# Antibody substitutions against TsaE

The target is the tRNA threonylcarbamoyladenosine biosynthesis protein TsaE: MEIRFMLDGIQEAARQFWQAGDGAKVFAFHGAMGAGKTTFIHALCAVKGVTSTVGSPTFSIINEYVWPGGSMFHIDLYRLKGEEEAIQAGVEDCLYSGNICLVEWPERAEGIFPDGTVPVFISAIDPQTRVLRIGDK

The starting antibody Fv, numbered sequentially along each chain, is: VH: EVKLVESGGGLVQPGGSLTLSCATSGFTNEYERDYWVRQTPEKRLEWVAYIRQYRGRKYYSDAVKGRFTISRDNAKNTLFLQMSRLKSEDTAVYYCARFENNLLTYWGQGTSVTVSS VL: DVVMTQTPLSLPVSLGDQASISCRSSQSPQGPLSFNAVHWYLQKPGQSPKLLIYKVSNRYSGVPDRFSGSGSGTDFTLKISRVEAEDLGVYFCSQRQQVPSLTFGGGTKLEIK

All structures and outcomes here come from computation, and no affinity is measured.

## Round 1

Judge the variant with heavy Arg33 to Lys, light Phe35 to Asn and light Val99 to Ile: does predicted binding to the target drop?

Result: Yes, it drops sharply, and the variant cannot be placed reliably on TsaE. In the parent sequence, heavy Arg33 in CDR-H1 forms a salt bridge with target Asp93 and lies against Glu92 and Tyr96. Light Phe35 also touches Asp93, while light Val99 meets Ile87 on the target. The substitutions alter all these contacts together, so none can be singled out.

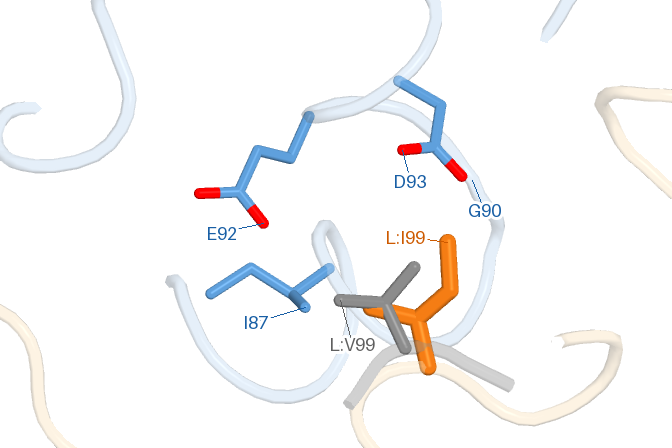
Light Val99 to Ile near target Ile87, Glu92 and Asp93, overlaid on the parent's pose, with the old side chain gray, the new one orange and target residues blue. Each close-up shows one of several predicted models, with close polar atoms joined by dashes; the description keeps to bonds found in a majority of the models.

## Round 2

Does heavy Arg52 to Lys give this binder better predicted affinity than the parent sequence has?

Result: No, much poorer affinity, with no dependable placement. Arg52 in CDR-H2 forms salt bridges with target Glu83 and Glu92, rests against Tyr96 and hydrogen-bonds to the Gly111 backbone. Lysine keeps the charge, but its compact amino group probably cannot span these partners as arginine's broad guanidinium group does.

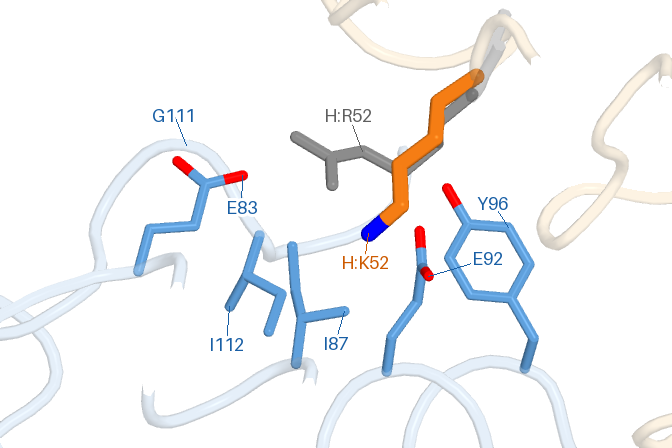
Heavy Arg52 to Lys, overlaid on the parent's pose, with target Glu83, Glu92, Tyr96 and Gly111.

## Round 3

Can the light Phe35 to Tyr variant out-bind the parent sequence in the prediction?

Result: No, it roughly ties, and the substitution is not kept. Phe35 in CDR-L1 touches target Asp93, whereas tyrosine finds no stable partner. That contact appears to contribute little at this stage, and the added hydroxyl brings no evident benefit.

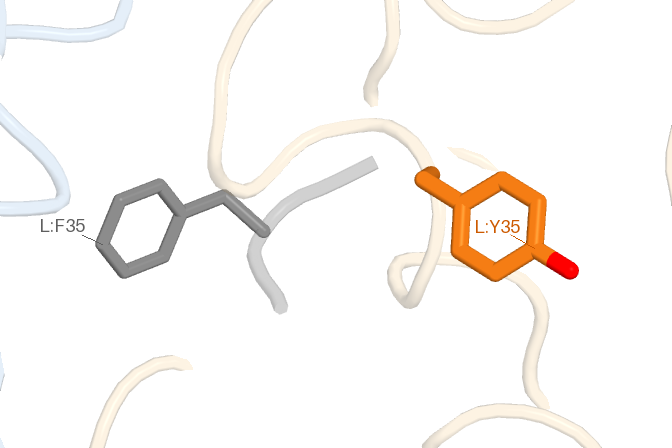
Light Phe35 to Tyr, with the parent overlaid on the new pose and no target residue near enough to draw.

## Round 4

Is the variant with heavy Tyr54 to Phe, heavy Arg55 to Tyr and light Phe35 to Tyr predicted to bind worse than the parent sequence?

Result: Yes, it is far worse, and its position on the target is uncertain. In the parent's CDR-H2, Tyr54 lies along the target loop at Phe113, Pro114 and Asp115, while Arg55 touches Gly111 and hydrogen-bonds to the Glu110 backbone. Light Tyr35 is neutral alone, so suspicion falls on the heavy substitutions, which remove a hydroxyl and a positive charge. Their effects cannot be separated.

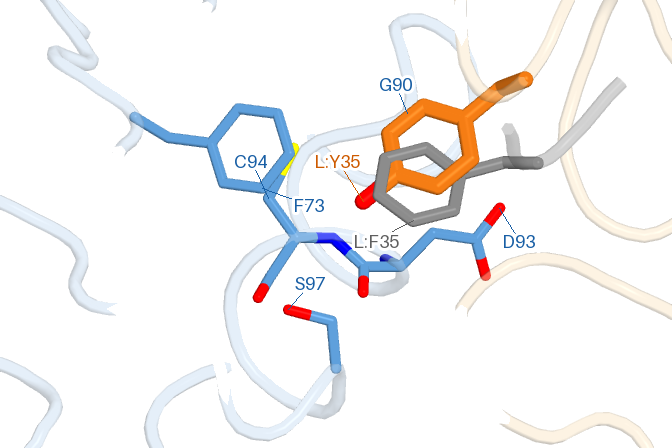
Light Phe35 to Tyr with target Phe73, Gly90, Asp93 and Cys94.

## Round 5

Judge the light Gly31 to Ser variant: does modelled binding drop?

Result: No, it climbs, and Ser31 joins the parent sequence. Neither residue at this CDR-L1 position keeps a contact with TsaE. Elsewhere, light Leu33 now reaches target Ile62 and heavy Arg57 reaches target Ile87. Serine allows fewer backbone conformations than glycine, so it may help by steadying the loop.

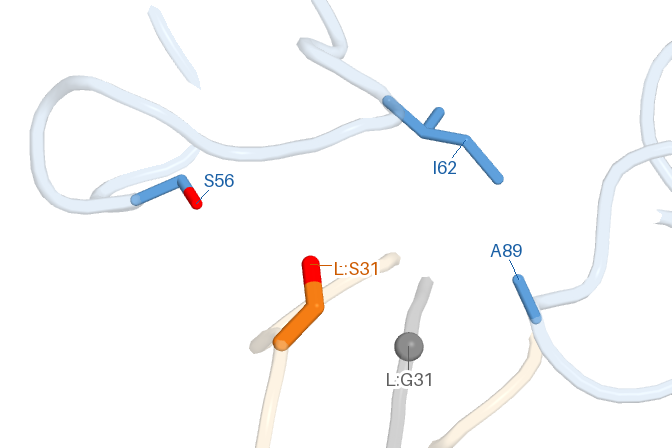
Light Gly31 to Ser with target Ser56, Ile62 and Ala89.

## Round 6

Does light Gln30 to Pro give better predicted affinity than the parent sequence has?

Result: Yes, better affinity, and Pro30 is carried forward alongside Ser31. This position also stays clear of the target, before and after. Its neighbours gain, however: light Leu33 meets target Val54, and light Phe35 meets target Ile62. In CDR-L3, the Val99 backbone adds a hydrogen bond to target Gln88. Proline's ring restricts the backbone and plausibly holds CDR-L1 in a shape that presents its hydrophobic side chains well.

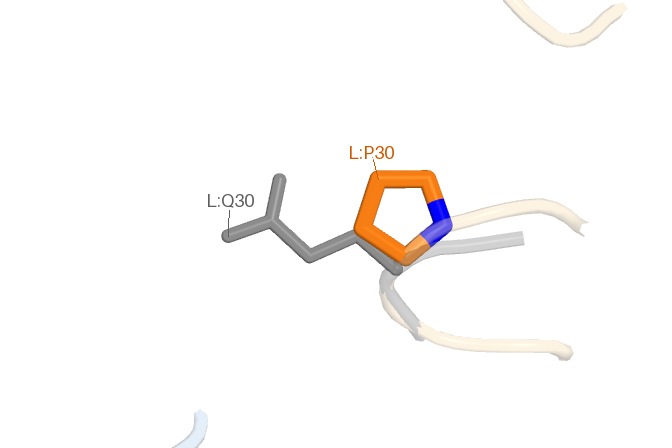
Light Gln30 to Pro, with no target residue within drawing range.

## Round 7

Can the variant with heavy Tyr59 to Phe, light Ser34 to Gly and light Phe35 to Trp out-bind the parent sequence in the model?

Result: No, it falls far short. Heavy Phe59 still lies against target Glu84 and Ile87 but lacks tyrosine's hydrogen bond to Glu84. Light Ser34 hydrogen-bonds to target Glu64 through both side chain and backbone, whereas glycine only grazes it.

Light Phe35 by now sits among target Ile62, Phe73, Gly90, Asp93 and Cys94. The bulkier tryptophan retains just Ile62 and Gly90, suggesting a poorer fit. Hydrogen bonds from heavy Tyr54 to target Asp115 and from light Val99 to target Gln88 also disappear. Any of the substitutions could contribute to the loss.

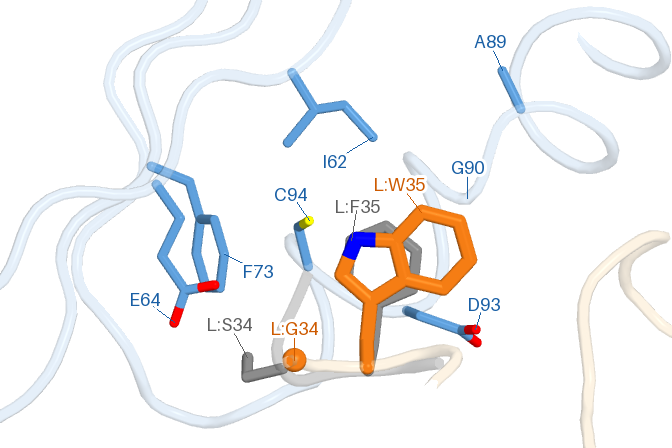
Light Phe35 to Trp and Ser34 to Gly with target Ile62, Glu64, Phe73, Gly90, Asp93 and Cys94.

## Round 8

Is the light Leu33 to Val variant expected to bind worse than the parent sequence?

Result: Yes, it is much worse. Leucine touches target Val54 and Ile62, while valine touches Ile62 and Glu64. Although light Pro32 gains a contact with target Gly55, the heavy chain suffers: Arg52 loses its salt bridge to Glu83, Arg33 leaves Tyr96 and Tyr54 leaves Pro114. A shorter side chain that branches next to the backbone may seat CDR-L1 differently, with effects that spread across the interface.

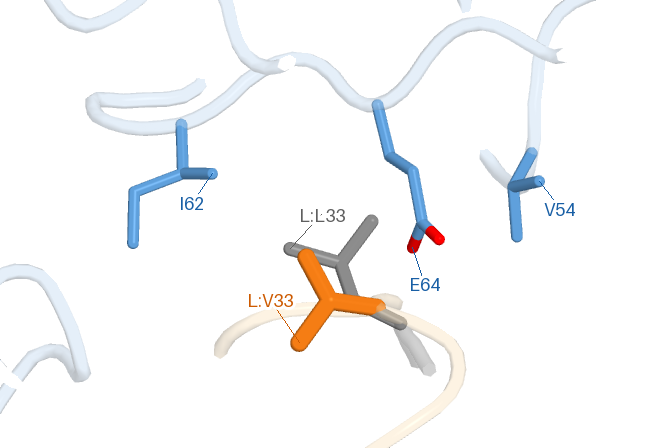
Light Leu33 to Val with target Val54, Ile62 and Glu64.

## Round 9

Judge the heavy Tyr31 to Phe variant: does predicted binding drop?

Result: No, it holds about steady, and the parent keeps Tyr31. In CDR-H1, either ring rests against target Tyr96 and Pro114. The ring seems to supply the useful contact, with the hydroxyl dispensable.

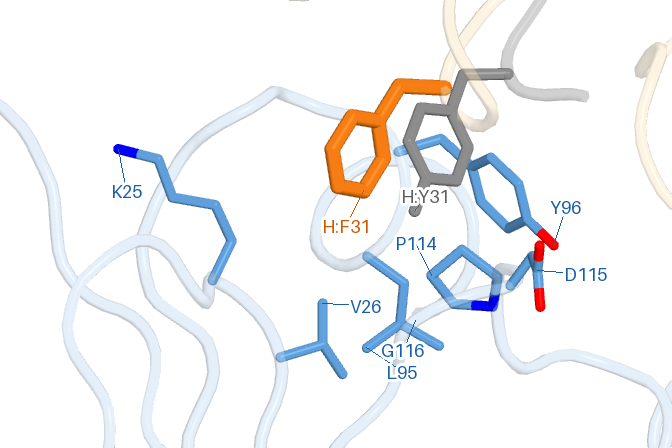
Heavy Tyr31 to Phe with target Leu95, Tyr96, Pro114 and Asp115.

## Round 10

Does light Ser34 to Phe give better computed affinity than the parent sequence has?

Result: No, far poorer affinity, and no trustworthy complex emerges. Phenylalanine has no hydroxyl to offer target Glu64, and its large ring may also displace the backbone that hydrogen-bonds there. Together with the glycine variant, this suggests that the carboxylate on this target strand favors a small polar partner.

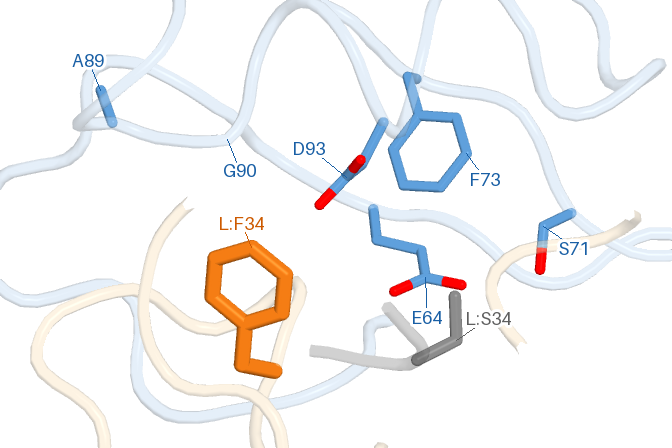
Light Ser34 to Phe, overlaid on the parent's pose, with target Glu64, Ser71 and Phe73.

## Round 11

Can the heavy Arg33 to Gln variant out-bind the parent sequence in the prediction?

Result: No, it falls short. The salt bridge to target Asp93 becomes a hydrogen bond, the contact with Tyr96 goes, and the binder shifts. Heavy Arg52 gains a salt bridge to Asp93 but gives up Glu83, and heavy Tyr50 loses its hydrogen bond to Glu92. Heavy Tyr31 leaves Pro114, and new contacts from heavy Tyr54 and Arg55 do not compensate. Arginine's charge and reach probably help anchor the antibody on this acidic helix.

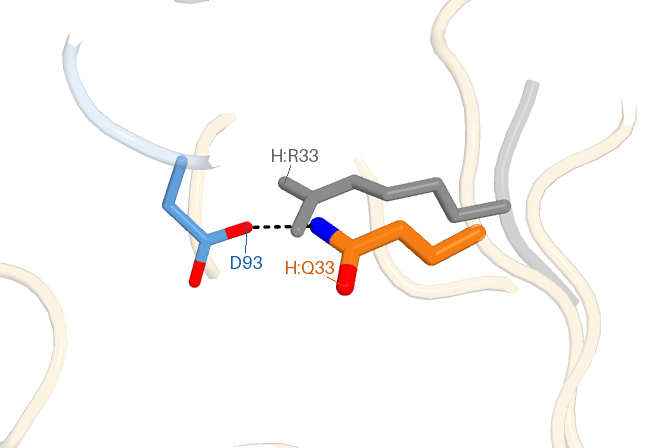
Heavy Arg33 to Gln with target Asp93, the parent overlaid on the new pose.

## Round 12

Is the heavy Glu30 to Tyr variant predicted to bind worse than the parent sequence?

Result: Yes, it is far worse. Glu30 in CDR-H1 touches target Asp115 despite their like charges. Tyrosine removes that apparent repulsion but makes no lasting contact of its own. Across the interface, light Gln98 gains a contact with target Gln88 while light Val99 loses its hydrogen bond there. Glutamate's fit against the target loop may outweigh its charge, though the contacts do not fully explain so large a loss.

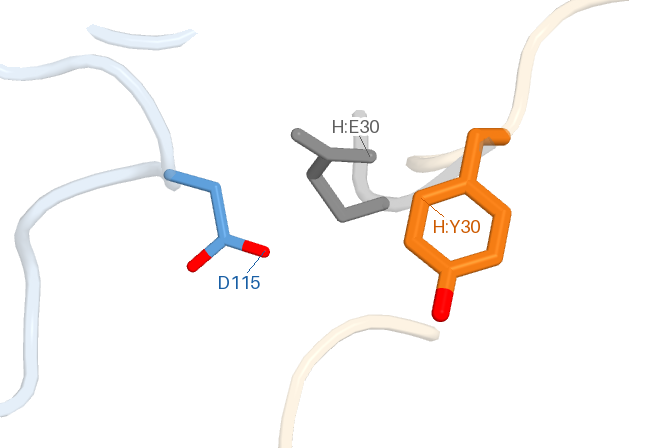
Heavy Glu30 to Tyr with target Asp115.

## Round 13

Judge the variant with heavy Arg33 to Tyr, light Pro32 to Asn and light Ser34 to Tyr: does modelled binding drop?

Result: Yes, it drops steeply, and the binder repositions. Heavy Tyr33 hydrogen-bonds to target Asp93 in place of the salt bridge. Where light Pro32 only brushes target Val54 and Gly55, asparagine touches Ile62 and hydrogen-bonds to the Ala89 backbone. Light Tyr34 trades the Glu64 hydrogen bonds for contact with target Ile62, Phe73 and Cys94.

As in round 11, heavy Tyr31, Tyr50 and Arg52 lose their links to target Pro114, Glu92 and Glu83, respectively. The new contacts seem unable to replace the old polar network, although no single substitution can be blamed.

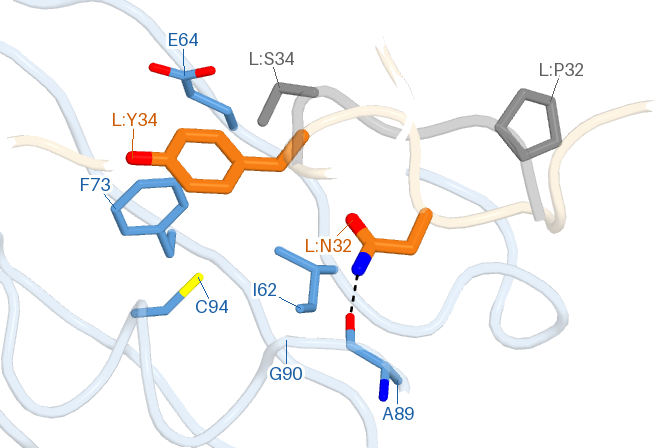
Light Ser34 to Tyr and Pro32 to Asn with target Ile62, Glu64, Phe73, Ala89 and Cys94, the parent overlaid on the new pose.

## Round 14

Do heavy Tyr54 to Ser, light Leu33 to Met and light Val99 to Ser give better predicted affinity than the parent sequence has?

Result: Yes, better affinity, and all three are kept. Heavy Tyr54 touches target Pro114 and hydrogen-bonds to Asp115, whereas serine touches and hydrogen-bonds to Tyr96. Heavy Glu30 now reaches Pro114 and bonds to the Asp115 backbone, perhaps using the space the ring vacates. Heavy Arg52 also gains a hydrogen bond to Tyr96.

Light Met33 keeps target Ile62 but not Val54, so losing Val54 is unlikely by itself to explain round 8. Light Ser99 keeps target Ile87 without the backbone bond to Gln88, and light Phe35 leaves Ile62. The gains in the heavy chain offer a plausible explanation, but the credit belongs to the combination.

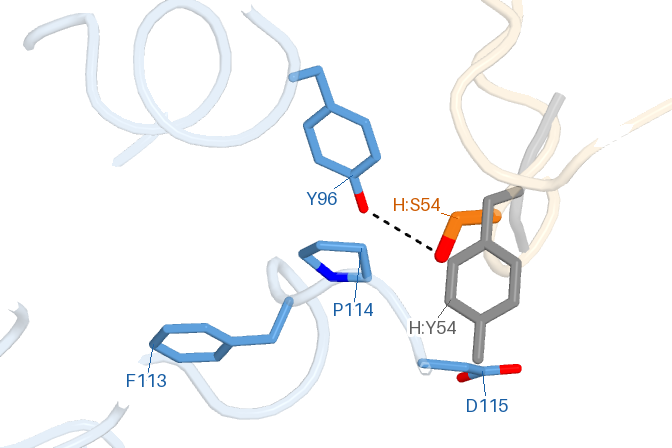
Heavy Tyr54 to Ser with target Tyr96, Phe113, Pro114 and Asp115.

## The final design

The best design comes from round 14 and carries heavy Ser54 with light Pro30, Ser31, Met33 and Ser99. It is predicted to bind far better than the start, with a confidently modelled interface.

Its sequence is: VH: EVKLVESGGGLVQPGGSLTLSCATSGFTNEYERDYWVRQTPEKRLEWVAYIRQSRGRKYYSDAVKGRFTISRDNAKNTLFLQMSRLKSEDTAVYYCARFENNLLTYWGQGTSVTVSS VL: DVVMTQTPLSLPVSLGDQASISCRSSQSPPSPMSFNAVHWYLQKPGQSPKLLIYKVSNRYSGVPDRFSGSGSGTDFTLKISRVEAEDLGVYFCSQRQQSPSLTFGGGTKLEIK

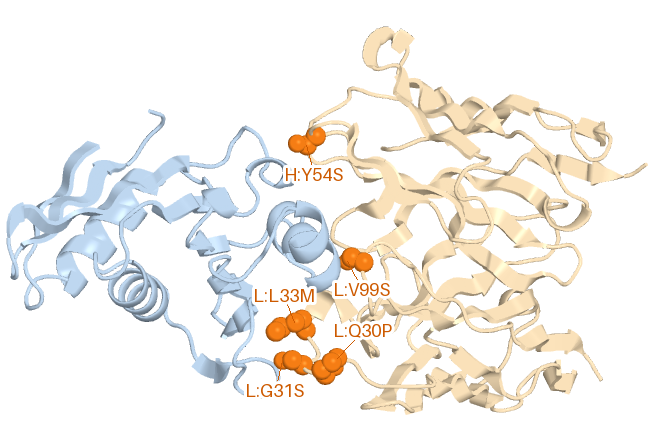
The whole final complex, with TsaE pale blue, the binder pale orange and side chains that differ from the start as orange spheres.

## What does TsaE want from a binder?

The predictions favor arginines against the acidic helical surface of Glu83, Glu92 and Asp93. Heavy Arg33 and Arg52 carry this region, supported by salt bridging from light Arg96 and hydrogen bonds from heavy Tyr50 and Asn102. Around target Tyr96 and the Pro114 loop, they favor an aromatic ring at heavy 31 and glutamate at heavy 30, with serine at heavy 54 succeeding in combination.

In CDR-L1, they favor leucine or methionine at 33 against target Ile62, serine at 34 for Glu64, and phenylalanine at 35 beside Phe73 and Cys94. Proline at 30 and serine at 31 help without touching the target, probably by shaping the loop.

The predictions argue against replacing heavy Arg33 or Arg52, even with lysine in the latter case, shortening light 33 to valine, putting a ring at light 34, or exchanging heavy Glu30 for tyrosine merely because it sits near another acid.